# Side chains on a sheet: a minibinder for a putative nickel-responsive regulator

A lone cysteine sits in this binding site, on a run of largely hydrophobic strands. The target is the putative nickel-responsive regulator from an unclassified Hydrogenobaculum, and its partner is a 75-residue minibinder.

Target sequence: MENMDRAKIERICITIPKELVDFIDKKVEQSYASRSEFIRDLVREAIVEDEWKDENNELIGVLVIIYDHHKRELTQKLLDIQHNHYINILCTTHIHIDHNNCLESIMIKGPSQTIIETVNVIAGLNGVKFAKLVKASKL

Starting binder: GYIYFRFYYDKEGGFSDESYKEFSKEFKAIIKAKAEKIKYYEKLSKEELIEFAIQLAELEIEFAKLIEKIEKEKQ

Here is the predicted structure of the unmutated complex.
Amino acid sequence: MENMDRAKIERICITIPKELVDFIDKKVEQSYASRSEFIRDLVREAIVEDEWKDENNELIGVLVIIYDHHKRELTQKLLDIQHNHYINILCTTHIHIDHNNCLESIMIKGPSQTIIETVNVIAGLNGVKFAKLVKASKL
Amino acid sequence: GYIYFRFYYDKEGGFSDESYKEFSKEFKAIIKAKAEKIKYYEKLSKEELIEFAIQLAELEIEFAKLIEKIEKEKQ
């Protein structure tokens, strides 16, 4: 079996003010199996943000948008991006929600700075109601 | 509503057609199951749509890491 060795786990002990522990426990109750899982995800997010600051990294991000498909600027911009030599759109998932709303996730690979600039342009297009870049780690 | 997928794939450096079909079938099934909830909630709040969209993106990131690993093994 070519299974990778499991990551070595270390036990740490920390002290945290009660009000912050209450916030942690609220999040765990909602979405996580344990305090450790929640804290691990927070640390992972910090690592991802650091990785995205390095402008030479070639990274993957998923741009999530909600938009009105009757506004044609987005479609034309996506076509323009496909001709960009520094960015690759790997796949898109399109969900038609109702007459005025489409949800689309757009997986983009390229230099982190270029992806962020592209996302900022798309977020400003007429008809885009929500835009969020979900940043993937190198790991 | 309806759901569709587009995959952009450099055939010169990509999967075999059979591996691509098998992999995309499983990926599409996972995304479709997630998207069925959005049809149920389409009359509900903007915040719920955004939460669904973020969950979708997280699953797509796991898929992208798998594609990247497979493409590395071909180079």
């Amino acid at each position: 079996m070519e299974n990778m060795d499991r990551a070595k786990i270390e036990r740490i002990c920390i002290t945290i003010p009660k009000e912050l522990v209450d916030f942690i426990d609220k999040k765990v109750e909602q979405s996580y199996a344990s305090r450790s899982e929640f804290i691990r995800d927070l640390v992972r997010e910090a690592i991802v943000e650091d990785e995205w600051k390095d402008e030479n990294n070639e990274l993957i991000g998923v741009l999530v948008i909600i938009y009105d498909h009757h506004k044609r600027e987005l479609t034309q911009k996506l076509l323009d991006i496909q001709h960009n030599h520094y960015i690759n759109i790997l796949c898109t998932t399109h969900i038609h929600i109702d007459h005025n709303n489409c949800l689309e996730s757009i997986m983009i690979k390229g230099p982190s700075q270029t992806i962020i600039e592209t996302v900022n342009v798309i977020a400003g297009l007429n008809g885009v109601k929500f835009a969020k870049l979900v940043k993937a780690s190198k790991l | 509503g309806y759901i569709y997928f587009r995959f952009y794939y450099d055939k010169e450096g990509g999967f075999s057609d059979e591996s691509y079909k098998e992999f995309s079938k499983e990926f599409k099934a996972i995304i479709k199951a997630k998207a069925e909830k959005i049809k149920y909630y389409e009359k509900l709040s903007k915040e719920e749509l955004i939460e669904f969209a973020i969950q979708l993106a997280e699953l797509e990131i796991e898929f992208a890491k798998l594609i990247e690993k497979i493409e590395k093994e071909k180079q």

Every structure and every change in binding here is computed by a model, with nothing measured.

The binder's first strand pairs, backbone to backbone, with the target from Leu90 to His96, while its second helix lies across the target's sheet. Each mutant is built on the incumbent, the best design so far, and compared with it.

## Mutant 1: Glu42 to Ile, Leu56 to Ser, Glu60 to Ile

Binder Glu60 rests on target Val62 and hydrogen-bonds to Thr93 and Ser105, while Glu42 and Leu56 only graze the target. What happens when both glutamates become isoleucine and the leucine becomes serine?

Result: Predicted affinity is far lower, and no reliable complex emerges. Isoleucine cannot make Glu60's hydrogen bonds, a plausible cost, but any of the swaps could be responsible.

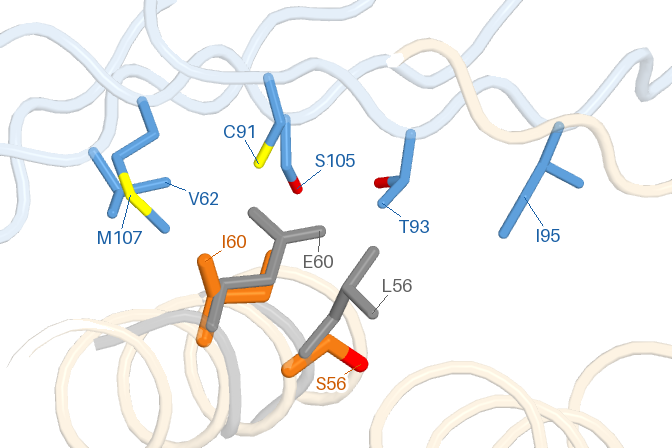
Glu60 to Ile and Leu56 to Ser, old side chains gray and new ones orange, with target Val62, Thr93 and Ser105 in blue. In every panel, a dashed line is a polar contact in that particular model; some don't hold up in repeat predictions, and the text doesn't count them.

## Mutant 2: Tyr4 to Phe, Glu60 to Gln, Lys65 to Leu

Binder Tyr4 pairs with target His94, Glu60 bonds to target Thr93 and Ser105, and Lys65 meets target Ser137 and Leu139. How do phenylalanine, glutamine and leucine compare?

Result: The set is predicted to be harmless but no improvement, so the incumbent stays. Phe4 preserves the pairing, Gln60 keeps the Ser105 bond and meets target Met107, and Leu65 hardly reaches the target. A charge at binder position 60 appears dispensable in this combination.

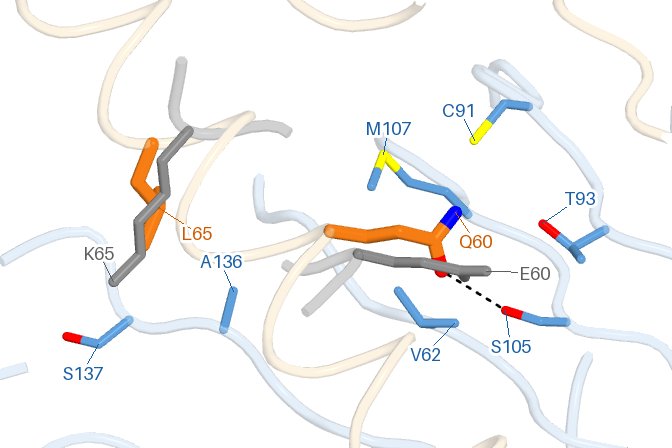
Glu60 to Gln and Lys65 to Leu, with target Thr93, Ser105, Met107 and Ser137.

## Mutant 3: Lys46 to Phe

On the binder's second helix, Lys46 just brushes target Lys129. What does an aromatic ring do here?

Result: Predicted affinity is higher, and this mutant becomes the incumbent. Phe46 settles against target Ile66, Lys129 and Phe130. It probably buries nonpolar surface while removing a positive charge from beside another.

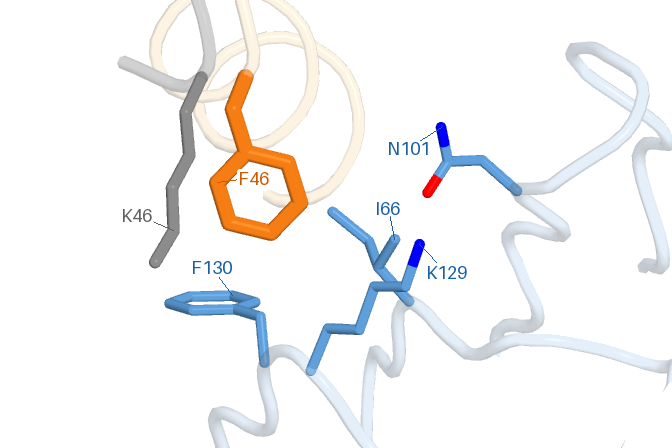
Lys46 to Phe beside target Ile66, Lys129 and Phe130.

## Mutant 4: Ala64 to Tyr

Farther along that helix, Ala64 touches target Met107. How does the much larger tyrosine fare?

Result: It scores about level with the incumbent and is not kept. Tyr64 adds target Ile60 and Leu90 to its neighbors, but binder Ile61 loses target Val134, so gain and loss may cancel.

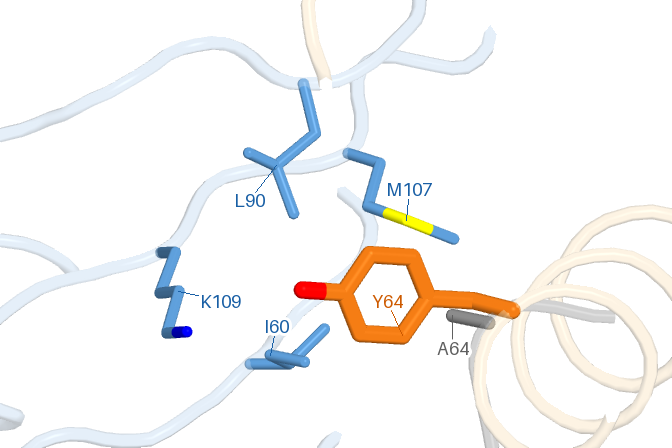
Ala64 to Tyr among target Ile60, Leu90, Met107 and Lys109.

## Mutant 5: Ile50 to Leu

Binder Ile50, also on the second helix, leans on target Phe130. Does switching to its isomer matter?

Result: The swap is computed to be strongly unfavorable, and the binder cannot be placed with confidence. Both residues are hydrophobic and equal in size, which suggests that the position of the branch matters.

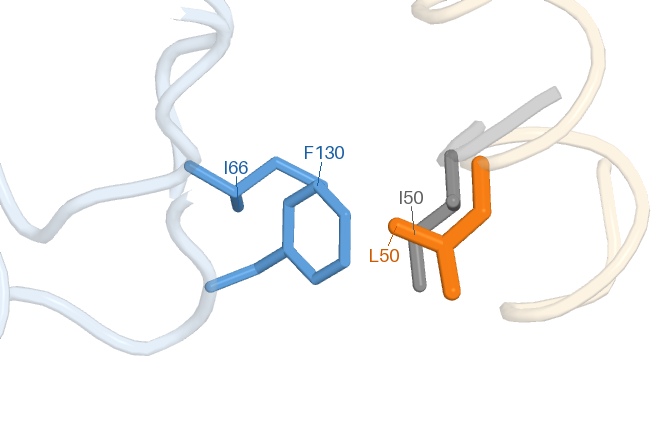
Ile50 to Leu near target Ile66 and Phe130.

## Mutant 6: Ile3 to Tyr

In the binder's pairing strand, Ile3 lies against target Ile95. What follows if tyrosine takes its place?

Result: The mutant scores far below the incumbent, with no dependable binding geometry. A large ring with a polar tip may fit poorly where two aliphatic side chains meet.

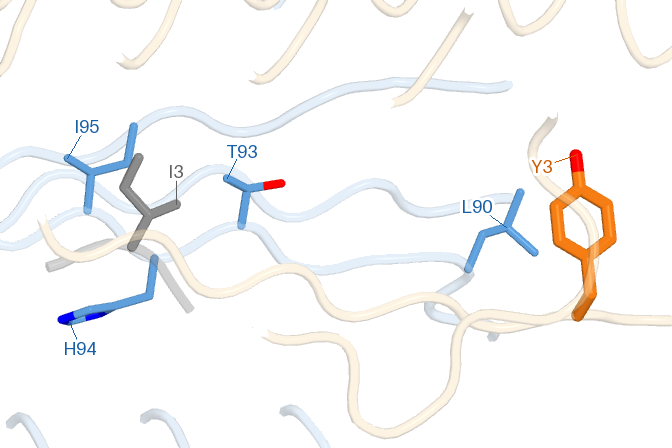
Ile3 to Tyr, laid onto the earlier design's pose, with target Thr93, His94 and Ile95.

## Mutant 7: Ile3 to Tyr, Ile61 to Leu

Binder Ile3 contacts target Ile95, and Ile61, on the second helix, covers target Val62, Val134 and Ala136. Does leucine at 61 change the verdict on tyrosine at 3?

Result: Predicted affinity is again far lower, and the complex is uncertain. Tyr3 alone suffices for that, so we learn little about Leu61.

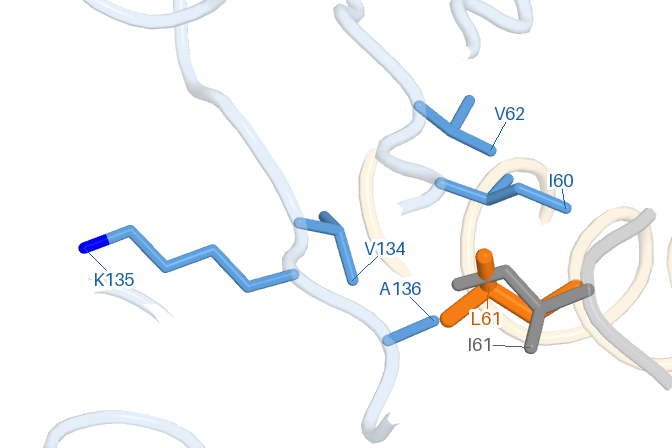
Ile61 to Leu with target Val62, Val134 and Ala136.

## Mutant 8: Tyr2 to Gly, Lys65 to Ile

Binder Tyr2 lies on target His94 and His96, while Lys65 hydrogen-bonds to target Ser137 and touches Leu139. What do glycine and isoleucine bring?

Result: The pair is predicted to be helpful, and both swaps carry forward. Gly2 retains the backbone bond to His96, and Ile65 skims target Ala136. Binder Ile61 gains target Gly61, and binder Ala64 gains target Ile60. The helix may seat more closely, though neither swap can claim the credit alone.

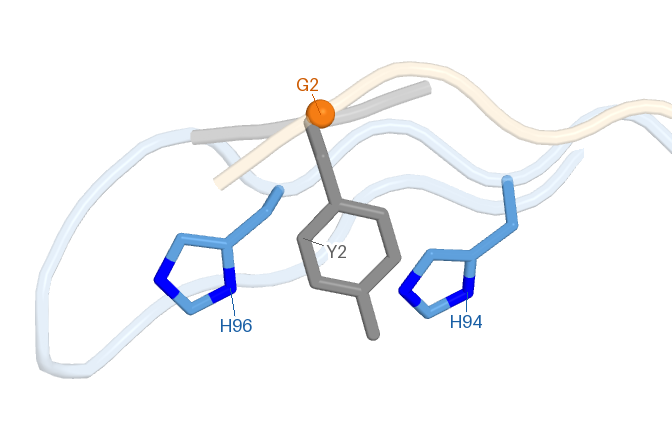
Tyr2 to Gly beside target His94 and His96.

## Mutant 9: Ile50 to Leu

In the new incumbent, Ile50 still rests on target Phe130. Does leucine behave differently in this background?

Result: It is once more predicted to be very harmful, leaving no trustworthy pose. The repeat supports a preference for isoleucine's shape.

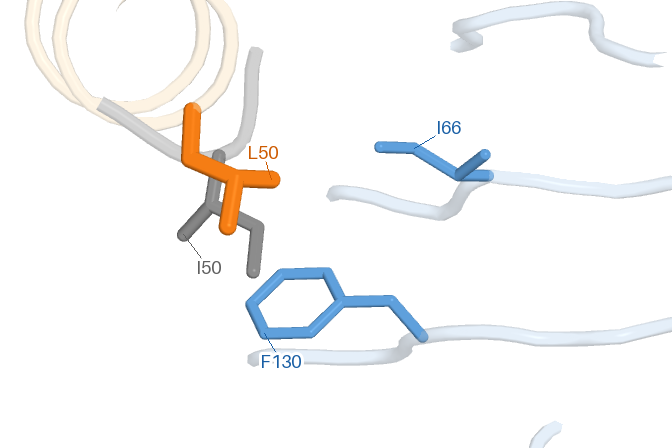
Ile50 to Leu with target Ile66 and Phe130.

## Mutant 10: Ala64 to Thr

Binder Ala64 now touches target Ile60 and Met107. How does threonine sit there?

Result: Predicted affinity is much lower. Thr64 holds only Met107, while binder Leu49 loses target Ile66 and binder Ile61 loses target Gly61. Tyrosine is tolerated here, so threonine's branching near the backbone, awkward in a helix, is a likelier cause than size.

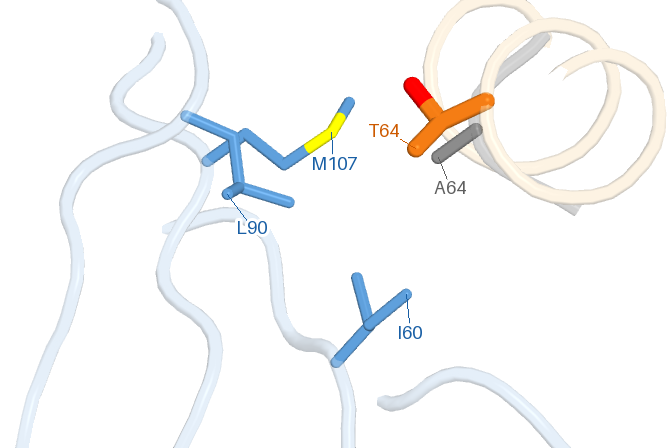
Ala64 to Thr among target Ile60, Leu90 and Met107.

## Mutant 11: Arg6 to Tyr, Phe7 to Glu, Phe52 to Ile

In the binder's strand, Arg6 pairs with target Thr92 and Phe7 covers target Cys91. On the second helix, Phe52 meets target Ile95 and Leu103. What if they become tyrosine, glutamate and isoleucine?

Result: The trio scores far below the incumbent and yields no convincing complex. Burying a charge by the cysteine could be costly, as could losing Phe52's ring, but the effects cannot be separated here.

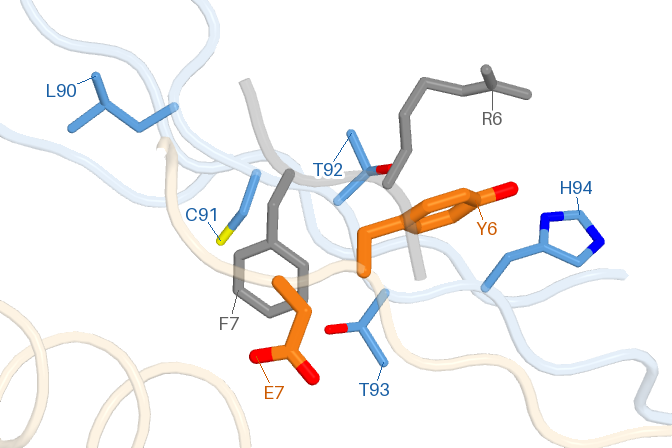
Arg6 to Tyr and Phe7 to Glu along target Leu90 through His94.

## Mutant 12: Leu49 to Lys

Binder Leu49, on the second helix, nestles against target Ile66 and Ile97. Can lysine's long chain do the same job?

Result: The swap is computed to be highly unfavorable, and the binder's placement becomes uncertain. The two isoleucines presumably offer nothing to compensate for burying a charge.

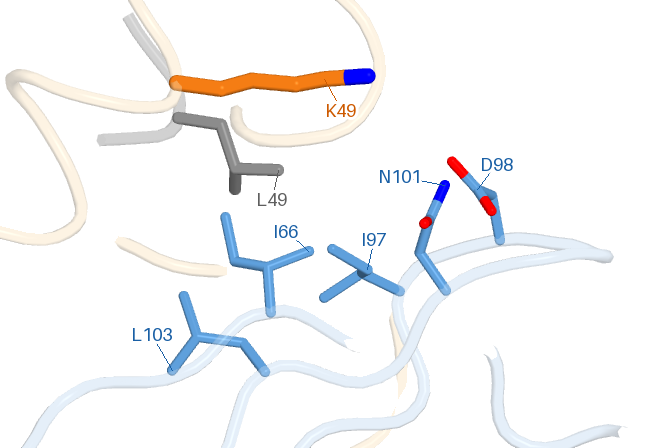
Leu49 to Lys near target Ile66, Ile97 and Leu103.

## Mutant 13: Ile3 to Leu, Tyr8 to Pro, Leu49 to Val

In the loop after the binder's strand, Tyr8 contacts target Gln82, Ile89 and Leu90. Binder Ile3 meets target Ile95, and Leu49 spans target Ile66 and Ile97. What comes of proline at 8, leucine at 3 and valine at 49?

Result: Predicted affinity is far lower. Leu3 keeps Ile95, but Val49 loses Ile66, and Pro8 gives up hydrogen bonds to Gln82 and the Leu90 backbone. Proline's missing amide hydrogen and valine's shorter reach may both contribute.

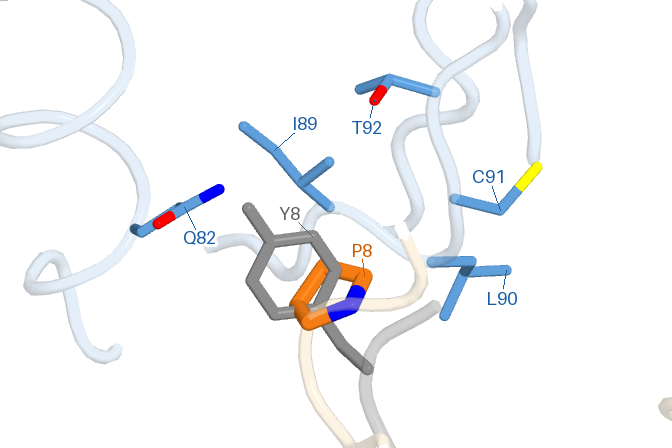
Tyr8 to Pro beside target Gln82, Ile89 and Leu90.

## Mutant 14: Ile50 to Leu, Glu60 to Ala

Binder Ile50 touches target Phe130, and Glu60 bonds to target Thr93 and Ser105. How do leucine and alanine fare together?

Result: They score far below the incumbent, without a reliable pose. Alanine cannot form those bonds, but Leu50 is already damaging alone, so alanine's own cost is unknown.

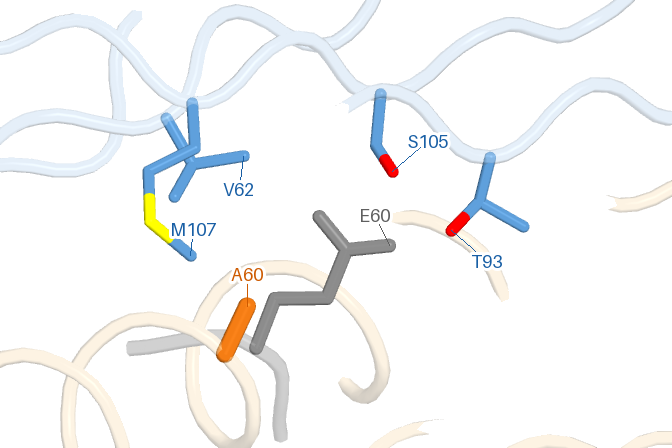
Glu60 to Ala with target Val62, Thr93 and Ser105.

## Mutant 15: Phe46 to Lys

Binder Phe46 lies against target Ile66, Lys129 and Phe130. With other swaps now in place, what does restoring lysine do?

Result: The reversal is predicted to be very harmful. Lys46 merely grazes Lys129, and binder Ile61 and Ala64 lose their recently gained contacts. Both directions of this swap point to the value of covering that patch.

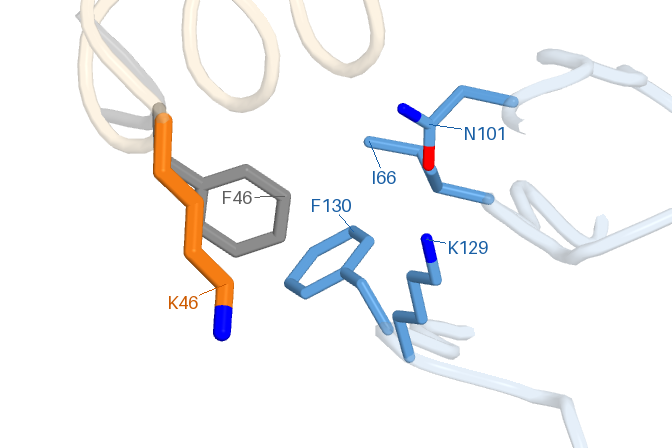
Phe46 to Lys beside target Ile66, Lys129 and Phe130.

## Mutant 16: Phe5 to Val, Phe15 to Leu, Ala64 to Tyr

Binder Phe5, in the strand, touches target Thr93; Phe15, in a loop, touches target Leu90; and Ala64 meets target Ile60 and Met107. What if the rings shrink to valine and leucine while the alanine grows to tyrosine?

Result: The mutant scores above the incumbent and replaces it. Val5 and Leu15 largely withdraw from the target, while Tyr64 contacts Ile60, Leu90 and Met107 and hydrogen-bonds to target Lys109, which loses its salt bridge to binder Glu68. Binder Tyr9 gains a backbone bond to Leu90, and binder Ile31 reaches Thr93. Since tyrosine alone is neutral in an earlier background, the smaller residues may make room for it, but the gain belongs to the set.

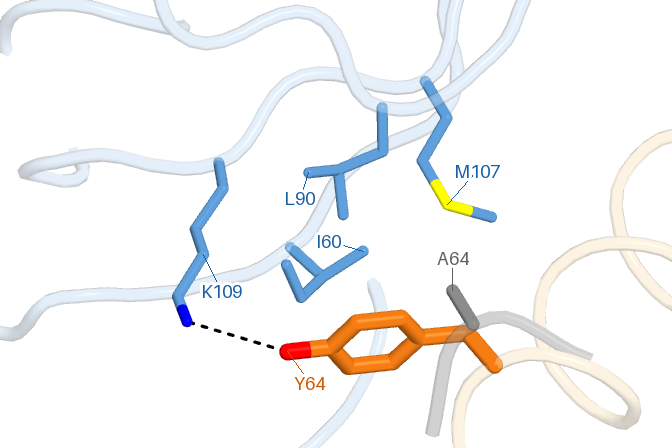
Ala64 to Tyr with target Ile60, Leu90, Met107 and Lys109.

## Mutant 17: Phe52 to Ile

Binder Phe52 rests on target Leu103. Is a smaller hydrophobic residue equivalent?

Result: Predicted affinity is much lower. Ile52 makes no lasting target contact, and binder Ala53 loses target Val64. Some contacts return elsewhere, but the ring's reach seems to matter more.

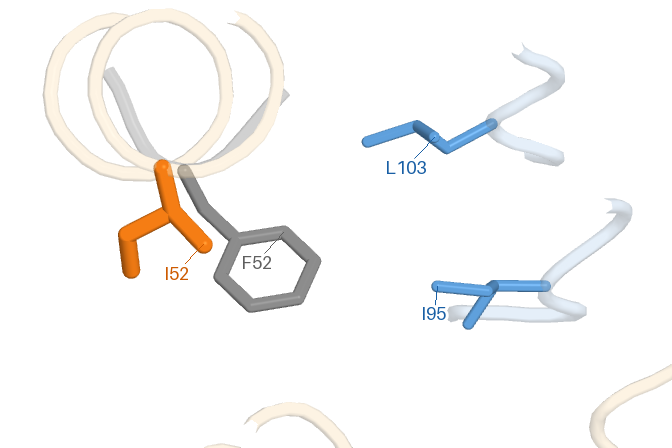
Phe52 to Ile near target Ile95 and Leu103.

## Mutant 18: Tyr8 to Leu, Glu42 to Ala, Ile50 to Leu

Binder Tyr8 covers target Ile89, Leu90 and Cys91, Ile50 meets target Phe130, and Glu42, on the first helix, has no regular target partner. What do two leucines and an alanine at 42 change?

Result: The combination is computed to be strongly unfavorable. This time a pose holds and Leu50 touches Phe130, but binder Phe46 loses target Lys129 and Phe130, and Leu8 loses Cys91. Leu50 may unsettle the neighboring ring, although the other swaps cloud that reading.

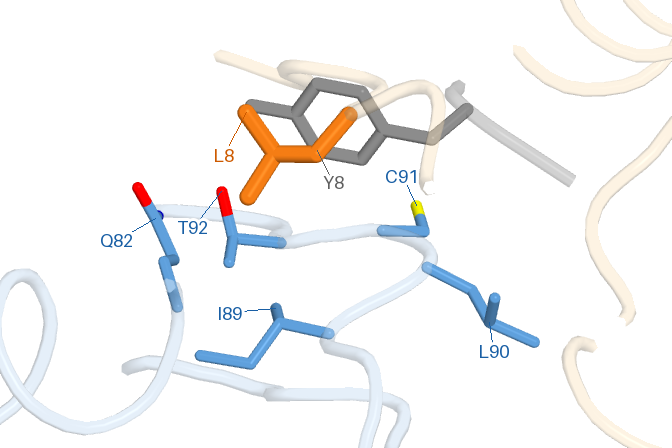
Tyr8 to Leu with target Ile89, Leu90 and Cys91.

## Mutant 19: Tyr8 to Leu

Besides covering target Ile89 through Cys91, binder Tyr8 makes a backbone bond to Leu90. What does leucine do on its own?

Result: It scores far below the incumbent. Leu8 only brushes target Thr92, and the backbone bond is gone. Tyrosine's broad ring probably helps seat this end of the strand.

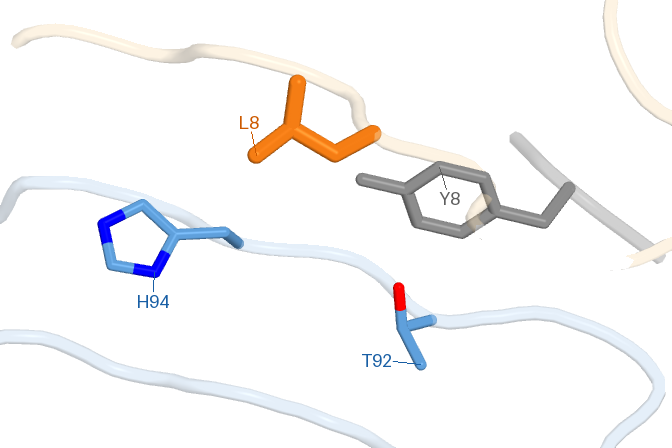
Tyr8 to Leu, the old binder laid onto the new pose, with target Thr92 and His94.

## What does this target want from a binder?

The best design is mutant 16, whose predicted affinity is far higher than the starting binder's. It carries Tyr2 to Gly, Phe5 to Val, Phe15 to Leu, Lys46 to Phe, Ala64 to Tyr and Lys65 to Ile, and its interface is modelled with confidence.

Final binder: GGIYVRFYYDKEGGLSDESYKEFSKEFKAIIKAKAEKIKYYEKLSFEELIEFAIQLAELEIEFYILIEKIEKEKQ

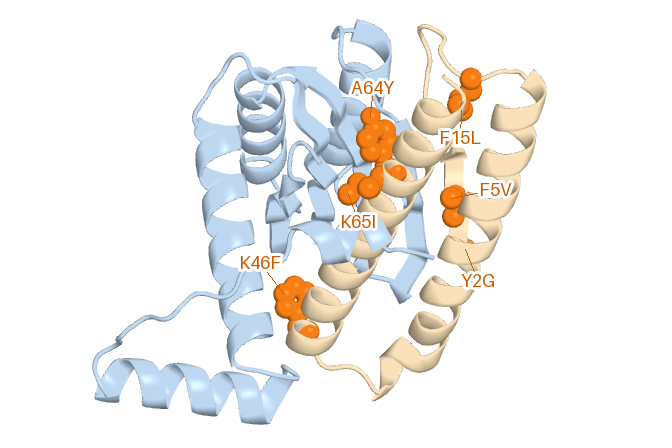
The whole final complex, target pale blue and binder pale orange, with side chains that differ from the start as orange spheres.

The predictions favor a binder strand that pairs with the target's backbone at Leu90, Thr92, His94 and His96. Binder Ile3 against target Ile95 and Tyr8 over target Ile89 through Cys91 support that pairing, whereas position 2 can do without a side chain.

Across the sheet, they favor a helix with closely fitted hydrophobic residues: Phe46 and Ile50 at target Phe130, Leu49 against target Ile66 and Ile97, and Phe52 on target Leu103. Binder Ala53, Ala57 and Ile61 cover the target's valines, and a polar residue at binder position 60 bonds to target Ser105. Binder position 64 accepts alanine or tyrosine, with tyrosine favored in the company of Val5 and Leu15.

In the binder, the predictions argue against lysine at 46 or 49, tyrosine at 3, threonine at 64, and trading the rings at 8 and 52 for smaller aliphatic side chains. Even leucine for isoleucine at 50 is strongly disfavored, so a hydrophobic side chain here also needs a shape that fits.